The target was the phospholipid transport system transporter-binding protein from Thalassotalea.

Target sequence: MTVKITMNDDGIALAGELTQATITQALEKQSVRFFEQKNVTIDLAGIVKVDTAGLAWLLTLVELASSQSSKVCFTHLSTELQNLVKLSAVDSFLPSH

Starting nanobody, numbered sequentially along the chain: QVKLQESGGGLVQPGGSLRLSCASSVPLKGILIMGWYRQAPGKQRELVAGILRSGLPSYADSVKGRFTISRDDAKNTVFLQMNSLTTEDTAVYYCNARLLLSGGLYRYWGQGTQVTVSS

In silico complex, binder last:
Amino acid sequence: MTVKITMNDDGIALAGELTQATITQALEKQSVRFFEQKNVTIDLAGIVKVDTAGLAWLLTLVELASSQSSKVCFTHLSTELQNLVKLSAVDSFLPSH
Amino acid sequence: QVKLQESGGGLVQPGGSLRLSCASSVPLKGILIMGWYRQAPGKQRELVAGILRSGLPSYADSVKGRFTISRDDAKNTVFLQMNSLTTEDTAVYYCNARLLLSGGLYRYWGQGTQVTVSS
Repeated sequence: MTVKITMNDDGIALAGELTQATITQALEKQSVRFFEQKNVTIDLAGIVKVDTAGLAWLLTLVELASSQSSKVCFTHLSTELQNLVKLSAVDSFLPSH
Repeated sequence: QVKLQESGGGLVQPGGSLRLSCASSVPLKGILIMGWYRQAPGKQRELVAGILRSGLPSYADSVKGRFTISRDDAKNTVFLQMNSLTTEDTAVYYCNARLLLSGGLYRYWGQGTQVTVSS
């Protein structure tokens, strides 16, 4: 139902779903704190469902990181997310390992 | 609804240059991604270049180093500077906008502008 956020010294982990239903104003407000460090890794291993609203939100995190002079990298992208990125032709905008 | 109007296509010799323009009916700051696609006769439409509203560009491998995408927020216009053109660049070029709205990313297309590279 919601996106769970775990922030620690090793980075940020997201769990749950990244969908129209879960990308809320509250989540967007929480993400402002993601980029206080210069380099931020966001682990997506816990994401079990993603749609185009979720993908758009990840792209807004890239924009937010840039605006705060931070760099973001996403790890453990699911096959579903990788396919959505390719179908949407945005793979070069979404830094990942 | 977003309306996109391409211009700047035409006939050019190999090695020549063209600059395409795409005017948007809405402010560019409301558009997450502006992009250029192209479709040659008998081929599938393919991505050429894209630019996030932050200004971060992306290019297809076939055009890197030759094409430059840019944006002018004051004119609500995105540009594609195409240098060192070859006959392989002959296609209809389409402007594309992707907006983040309730429900996700929505796509809007222009009507296209013809680019022909021929000696």

Every structure and effect described here came from a computational prediction, not from measurement.

The first mutant carried R53L in the binder's CDR2, and its predicted affinity decreased relative to the starting design, which remained the reference. R53 had rested against target E63 and formed a salt bridge with it. Leucine has no charge to offer a glutamate, so loss of that pairing was a plausible cause, although the mutant could not be placed reliably on the target.

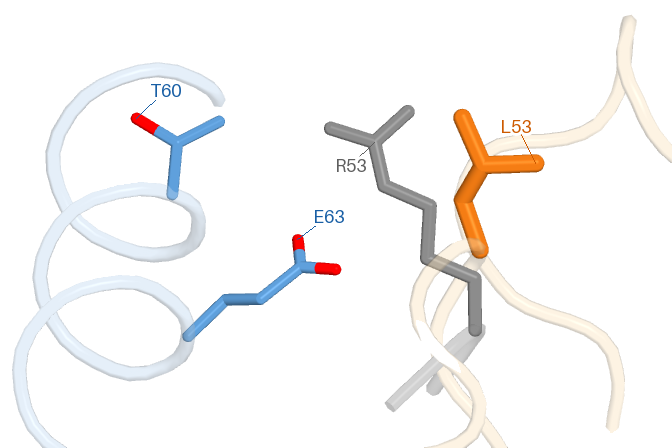
R53L near target T60 and E63, with the old side chain in gray, the new one in orange and target residues in blue. The close-ups each come from a single predicted structure, whose polar contacts are dashed; a bond that most other predictions lack is treated as absent in the text.

Combining P57L in CDR2 with G103F in CDR3 was expected to reduce affinity. P57 had only grazed target F93, and G103 had brushed target Q20 and T52. Both changes added bulk and replaced residues with unusual backbone preferences, which may have disturbed the loops. The mutant's binding position was uncertain, and neither change could be blamed separately.

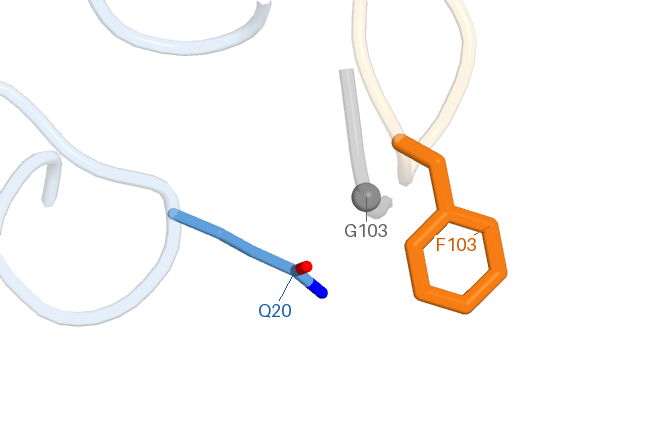
The G103F change beside target Q20.

With L32Y in CDR1, predicted affinity fell. L32 had lain against target A56 and L59, a nonpolar patch of helix well suited to an aliphatic side chain. The larger, more rigid tyrosine may have fitted poorly there, but no dependable model of the complex was available to confirm this.

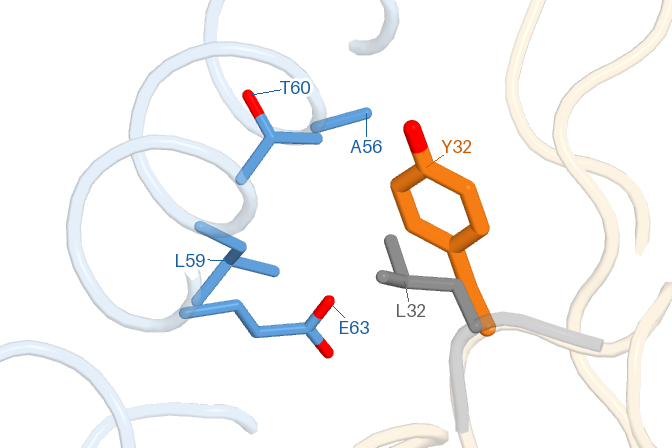
L32Y with target A56, L59, T60 and E63.

S58K in CDR2 increased predicted affinity, and this mutant became the reference. The serine had hydrogen-bonded to target S92 and touched F93, whereas lysine kept only the F93 contact. Elsewhere, binder framework residue L47 reached F93, binder L56 met target S66, and binder R98 gained a hydrogen bond to the backbone of target A89, while binder L32 lost target A56. The benefit may have come from this broader settling of the interface.

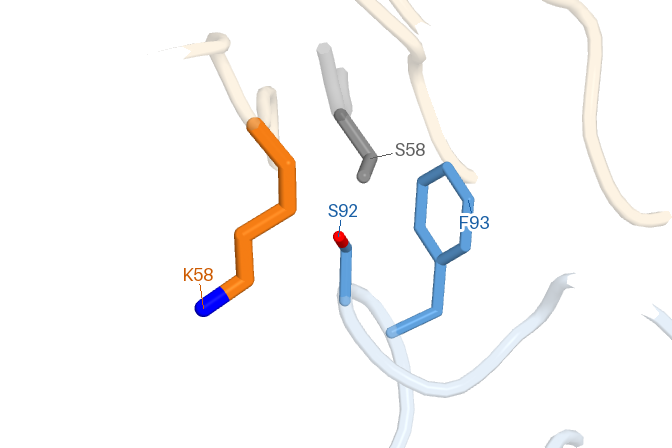
S58K alongside target S92 and F93.

Next came S54Y, also in CDR2, which was expected to enhance affinity and was carried forward. S54 had touched target E63 and hydrogen-bonded to S66. Y54 lay against E63, and the backbones of binder residues 53 and 54 both formed hydrogen bonds to that glutamate. Binder L52 also reached E63, and binder L32 regained target A56 as binder L100 lost it. R53 gave up its packing and salt bridge with E63, suggesting that a loop holding the glutamate through its backbone could do without the charge pair.

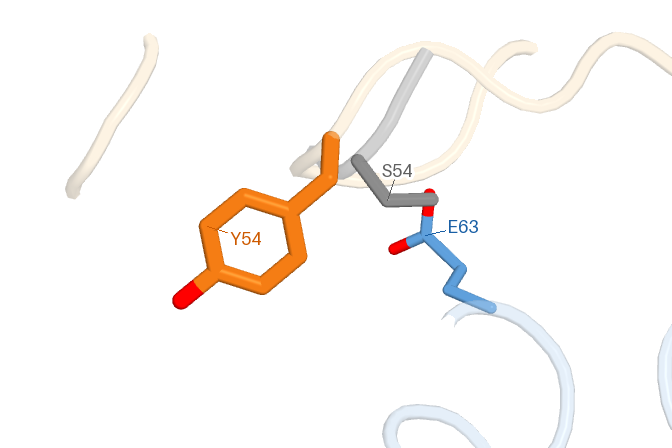
S54Y at target E63, with the old binder laid onto the new pose.

The CDR2 change L52I caused a large decrease in predicted affinity. L52 had contacted both target E63 and F93, linking two helical parts of the site, and the mutant had no convincing placement. Isoleucine is as large and as hydrophobic as leucine but branches closer to the backbone, so shape was the likely problem.

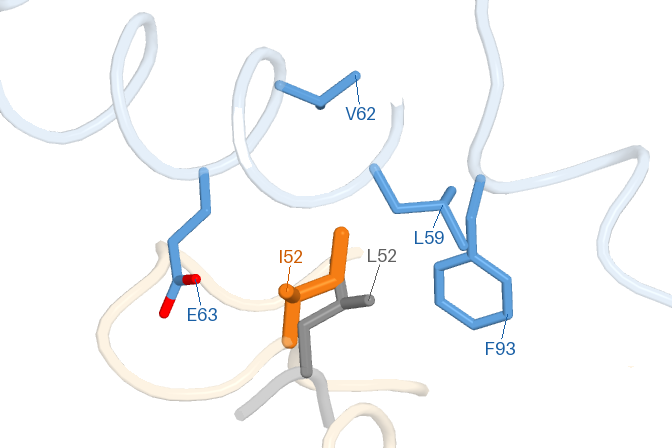
L52I among target L59, V62, E63 and F93.

Predicted affinity decreased when K58S restored the original serine in CDR2. S58 hydrogen-bonded to both the side chain and the backbone of target S92 and still touched F93, but binder L47 lost its contact with F93. That framework contact had now appeared with lysine and disappeared without it, hinting that covering the aromatic ring mattered more than adding hydrogen bonds.

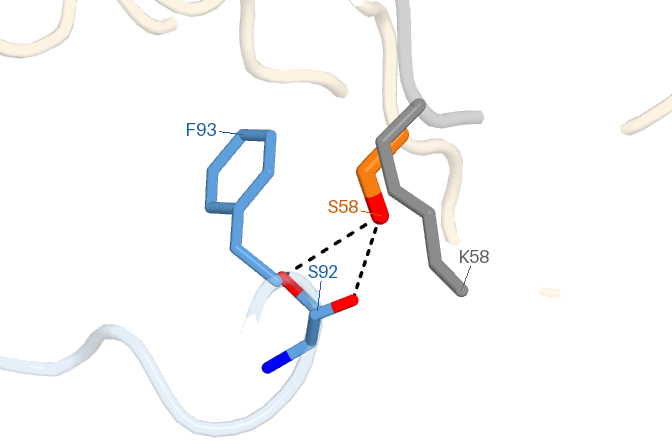
K58S alongside target S92 and F93.

A mutant bearing L56I in CDR2 was expected to reduce affinity. Leucine had touched target V62, E63 and S66 along one helix. Isoleucine preserved the last two contacts and the backbone hydrogen bond to E63, but no longer reached V62. Losing that hydrophobic contact probably accounted for the decrease, and the reference kept L56.

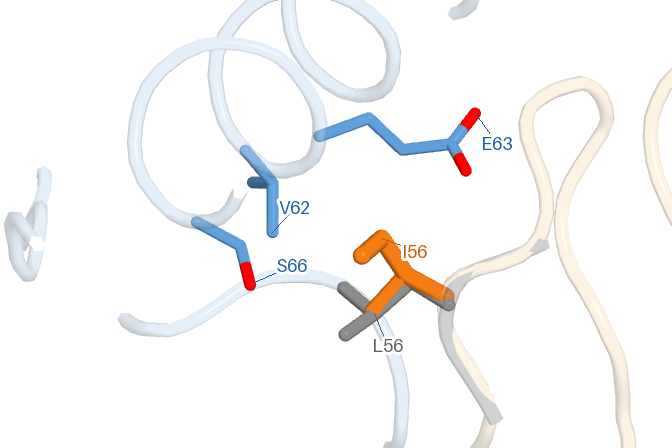
L56I against target V62, E63 and S66.

L52Y left predicted affinity essentially unchanged. Tyrosine retained the contacts with target E63 and F93, added V62 and hydrogen-bonded to the F93 backbone. Binder I33 also met target L59, and binder R107 met target A89. The richer contacts brought no clear benefit, perhaps because burying a hydroxyl has a cost of its own, and the reference stayed as it was.

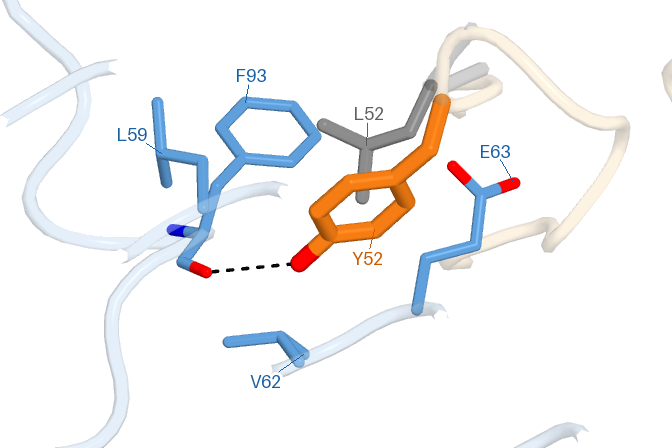
L52Y among target L59, V62, E63 and F93.

Pairing L52Y with the CDR3 change L105I raised predicted affinity, and both entered the reference. Y52 made the same contacts as in the single mutant. L105 had by then been touching only target T52, whereas I105 touched T52, L55 and S88. Binder R107 gained target A89, while binder L32 and L100 lost target L59 and A53, respectively. Because L52Y alone had been neutral, the comparison pointed to L105I as the source of the gain, at least in the presence of Y52.

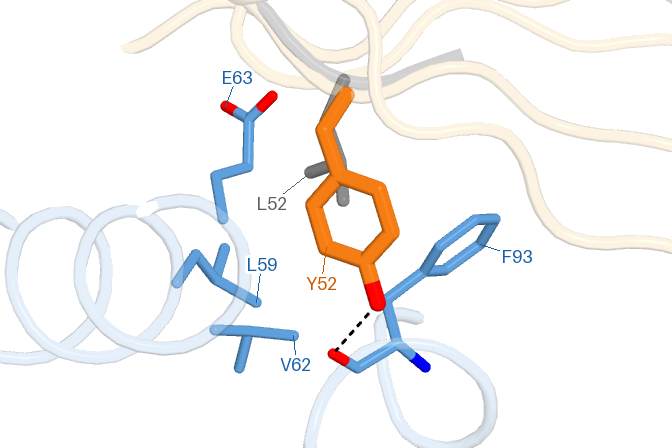
The L52Y change of the double mutant, with target L59, V62, E63 and F93.

Y52D in CDR2 sharply decreased predicted affinity. The tyrosine had spanned target V62, E63 and F93 and bonded to the F93 backbone. Aspartate was probably too short to fill that space, and it would have put a negative charge near E63 and two hydrophobic side chains. This remained an inference, since the mutant's position on the target was unresolved.

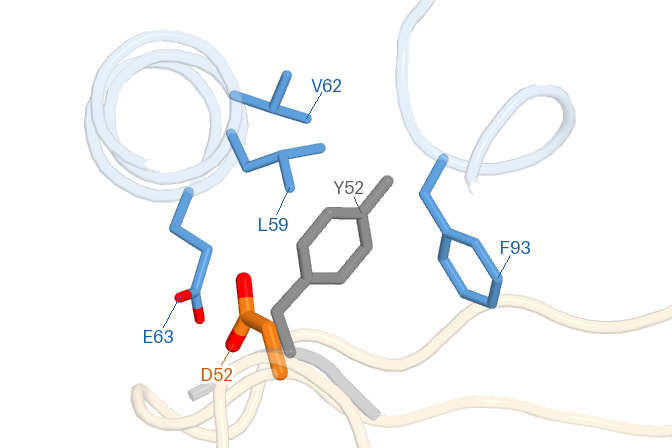
Y52D laid onto the earlier design's pose, with target L59, V62, E63 and F93.

In CDR3, R107H was expected to enhance affinity, and it was retained. The arginine had been contacting only target A89. Histidine lay against both S88 and A89 and hydrogen-bonded to the backbones of target L87 and S88. Binder L32 recovered target L59, while binder R98 stopped resting against A89. A compact polar ring seemed to suit the backbone groups at this helix end better than a long, flexible side chain did.

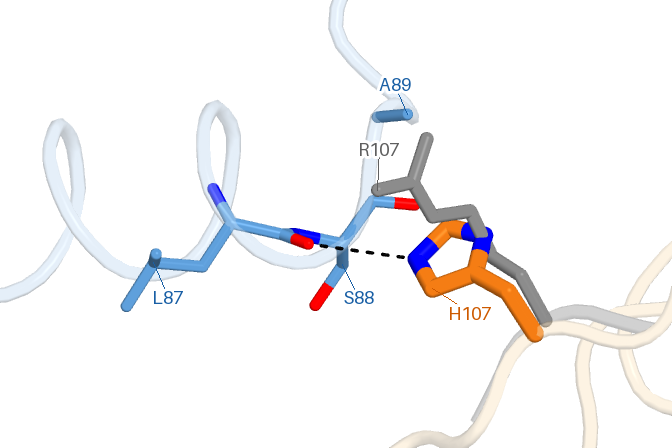
R107H next to target L87, S88 and A89.

Enlarging the CDR2 aromatic residue with Y52W produced a steep drop in predicted affinity. Tryptophan still touched target V62, E63 and F93, but its hydrogen bond went to the backbone of L59 instead of F93. Binder R53 lost its backbone bond to E63 and binder I105 lost target T52, although binder L100 gained target A53 and A56. The bulkier ring may have strained the fit, but these modest shifts did not fully explain so large an effect.

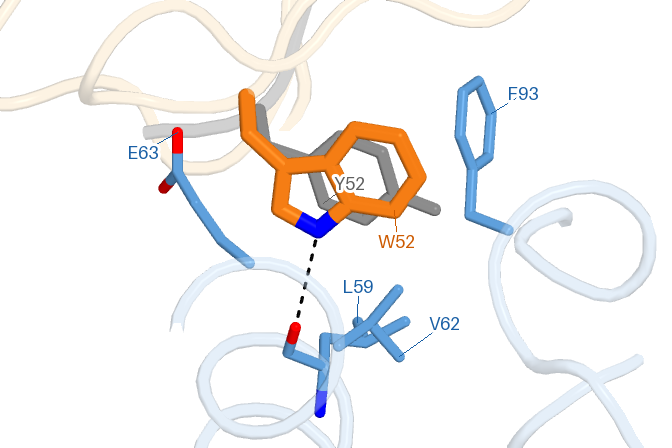
Y52W among target L59, V62, E63 and F93.

Predicted affinity increased with L32E in CDR1, making this mutant the reference. Glutamate touched target A56 and L59 as leucine had, presumably through its methylene groups, and its charge had no evident partner. The differences lay in CDR3. There, L100 exchanged target T52 for L55 and A56, L101 gained a backbone hydrogen bond to T52, I105 lost target L55, and H107 lost its bond to the target S88 backbone. The benefit may therefore have been indirect, as the contacts at position 32 did not explain it.

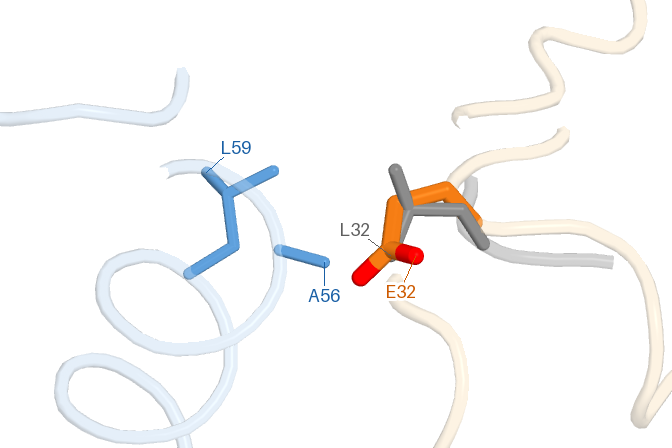
L32E facing target A56 and L59.

The CDR3 reversion I105L was expected to reduce affinity, so I105 stayed. Leucine kept the contacts with target T52, L87 and S88 and added L84, while binder R98 again leaned on target A89. These contacts offered no reason for a decrease, but the result agreed with the earlier preference for isoleucine here.

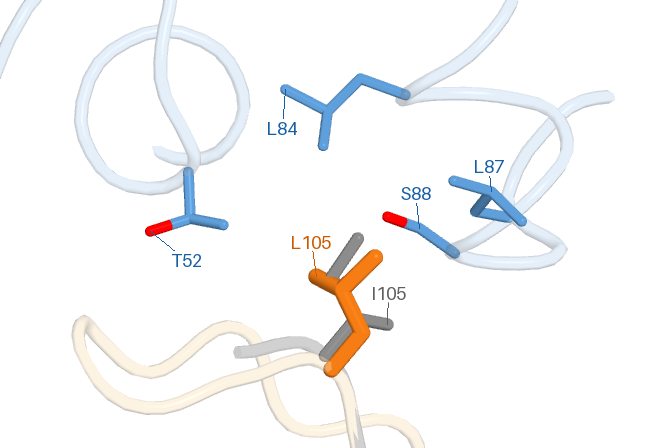
I105L with target T52, L84, L87 and S88.

Together, L100F and I105V in CDR3 made no appreciable difference to predicted affinity, and neither was adopted. L100 had touched target L55 and A56, and phenylalanine extended this to T52, L59 and S88. The smaller valine kept target S88 but lost T52 and L87, while binder Y52 gained target L59. A gain at one position may have offset a loss at the other, though neither change was tested alone.

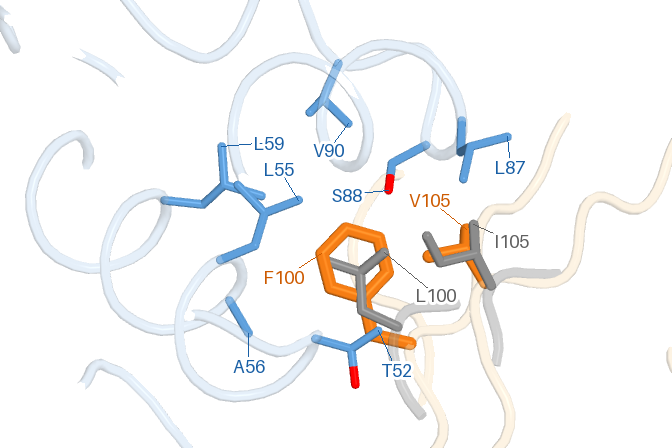
L100F and I105V with target T52, L55, A56, L59, L87, S88 and V90.

Y54T in CDR2 lowered predicted affinity. Threonine kept the contact and backbone hydrogen bond with target E63 and added a side-chain bond to it, but binder L56 lost its own backbone bond to E63. The new interaction may have come at the expense of the loop's overall hold on the glutamate.

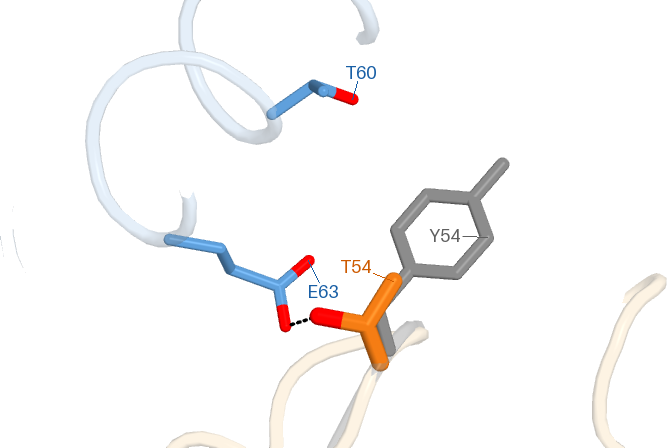
Y54T near target T60 and E63.

The best design overall was thus the reference established by L32E. It carried L32E, L52Y, S54Y, S58K, L105I and R107H, and its predicted affinity was far higher than that of the starting nanobody.

Final sequence: QVKLQESGGGLVQPGGSLRLSCASSVPLKGIEIMGWYRQAPGKQRELVAGIYRYGLPKYADSVKGRFTISRDDAKNTVFLQMNSLTTEDTAVYYCNARLLLSGGIYHYWGQGTQVTVSS

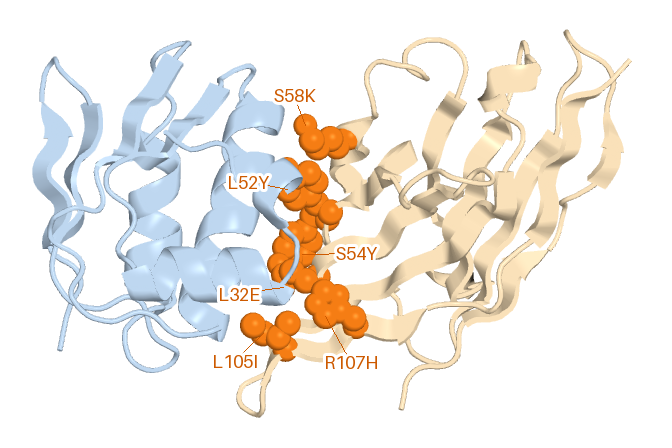
The whole final complex, with the target in pale blue, the binder in pale orange and side chains that differ from the start as orange spheres.

Taken together, the predictions favored a binder that held target E63 with the backbone of CDR2 residues 54 to 56 and surrounded target F93 with I33, L47, Y52 and K58. Binder position 52 linked those two sites and was the most sensitive one tested: leucine or tyrosine served, whereas isoleucine, aspartate and tryptophan were all strongly disfavored. Nearby, tyrosine was preferred to small hydroxyl-bearing residues at 54, leucine to isoleucine at 56, and lysine to serine at 58.

Across the rest of the site, the predictions favored hydrophobic CDR3 side chains, with binder L100 against target L55 and A56 and binder I105 against target T52, L87 and S88. Polar binder residues R98 and H107 engaged the target backbone at A89 and L87. At binder position 32, glutamate was preferred and tyrosine was best avoided, as were R53L while the salt bridge to E63 was present and the pairing of P57L with G103F. Extra contacts or hydrogen bonds alone were a poor guide to predicted affinity, and even swaps between leucine and isoleucine had to be judged position by position.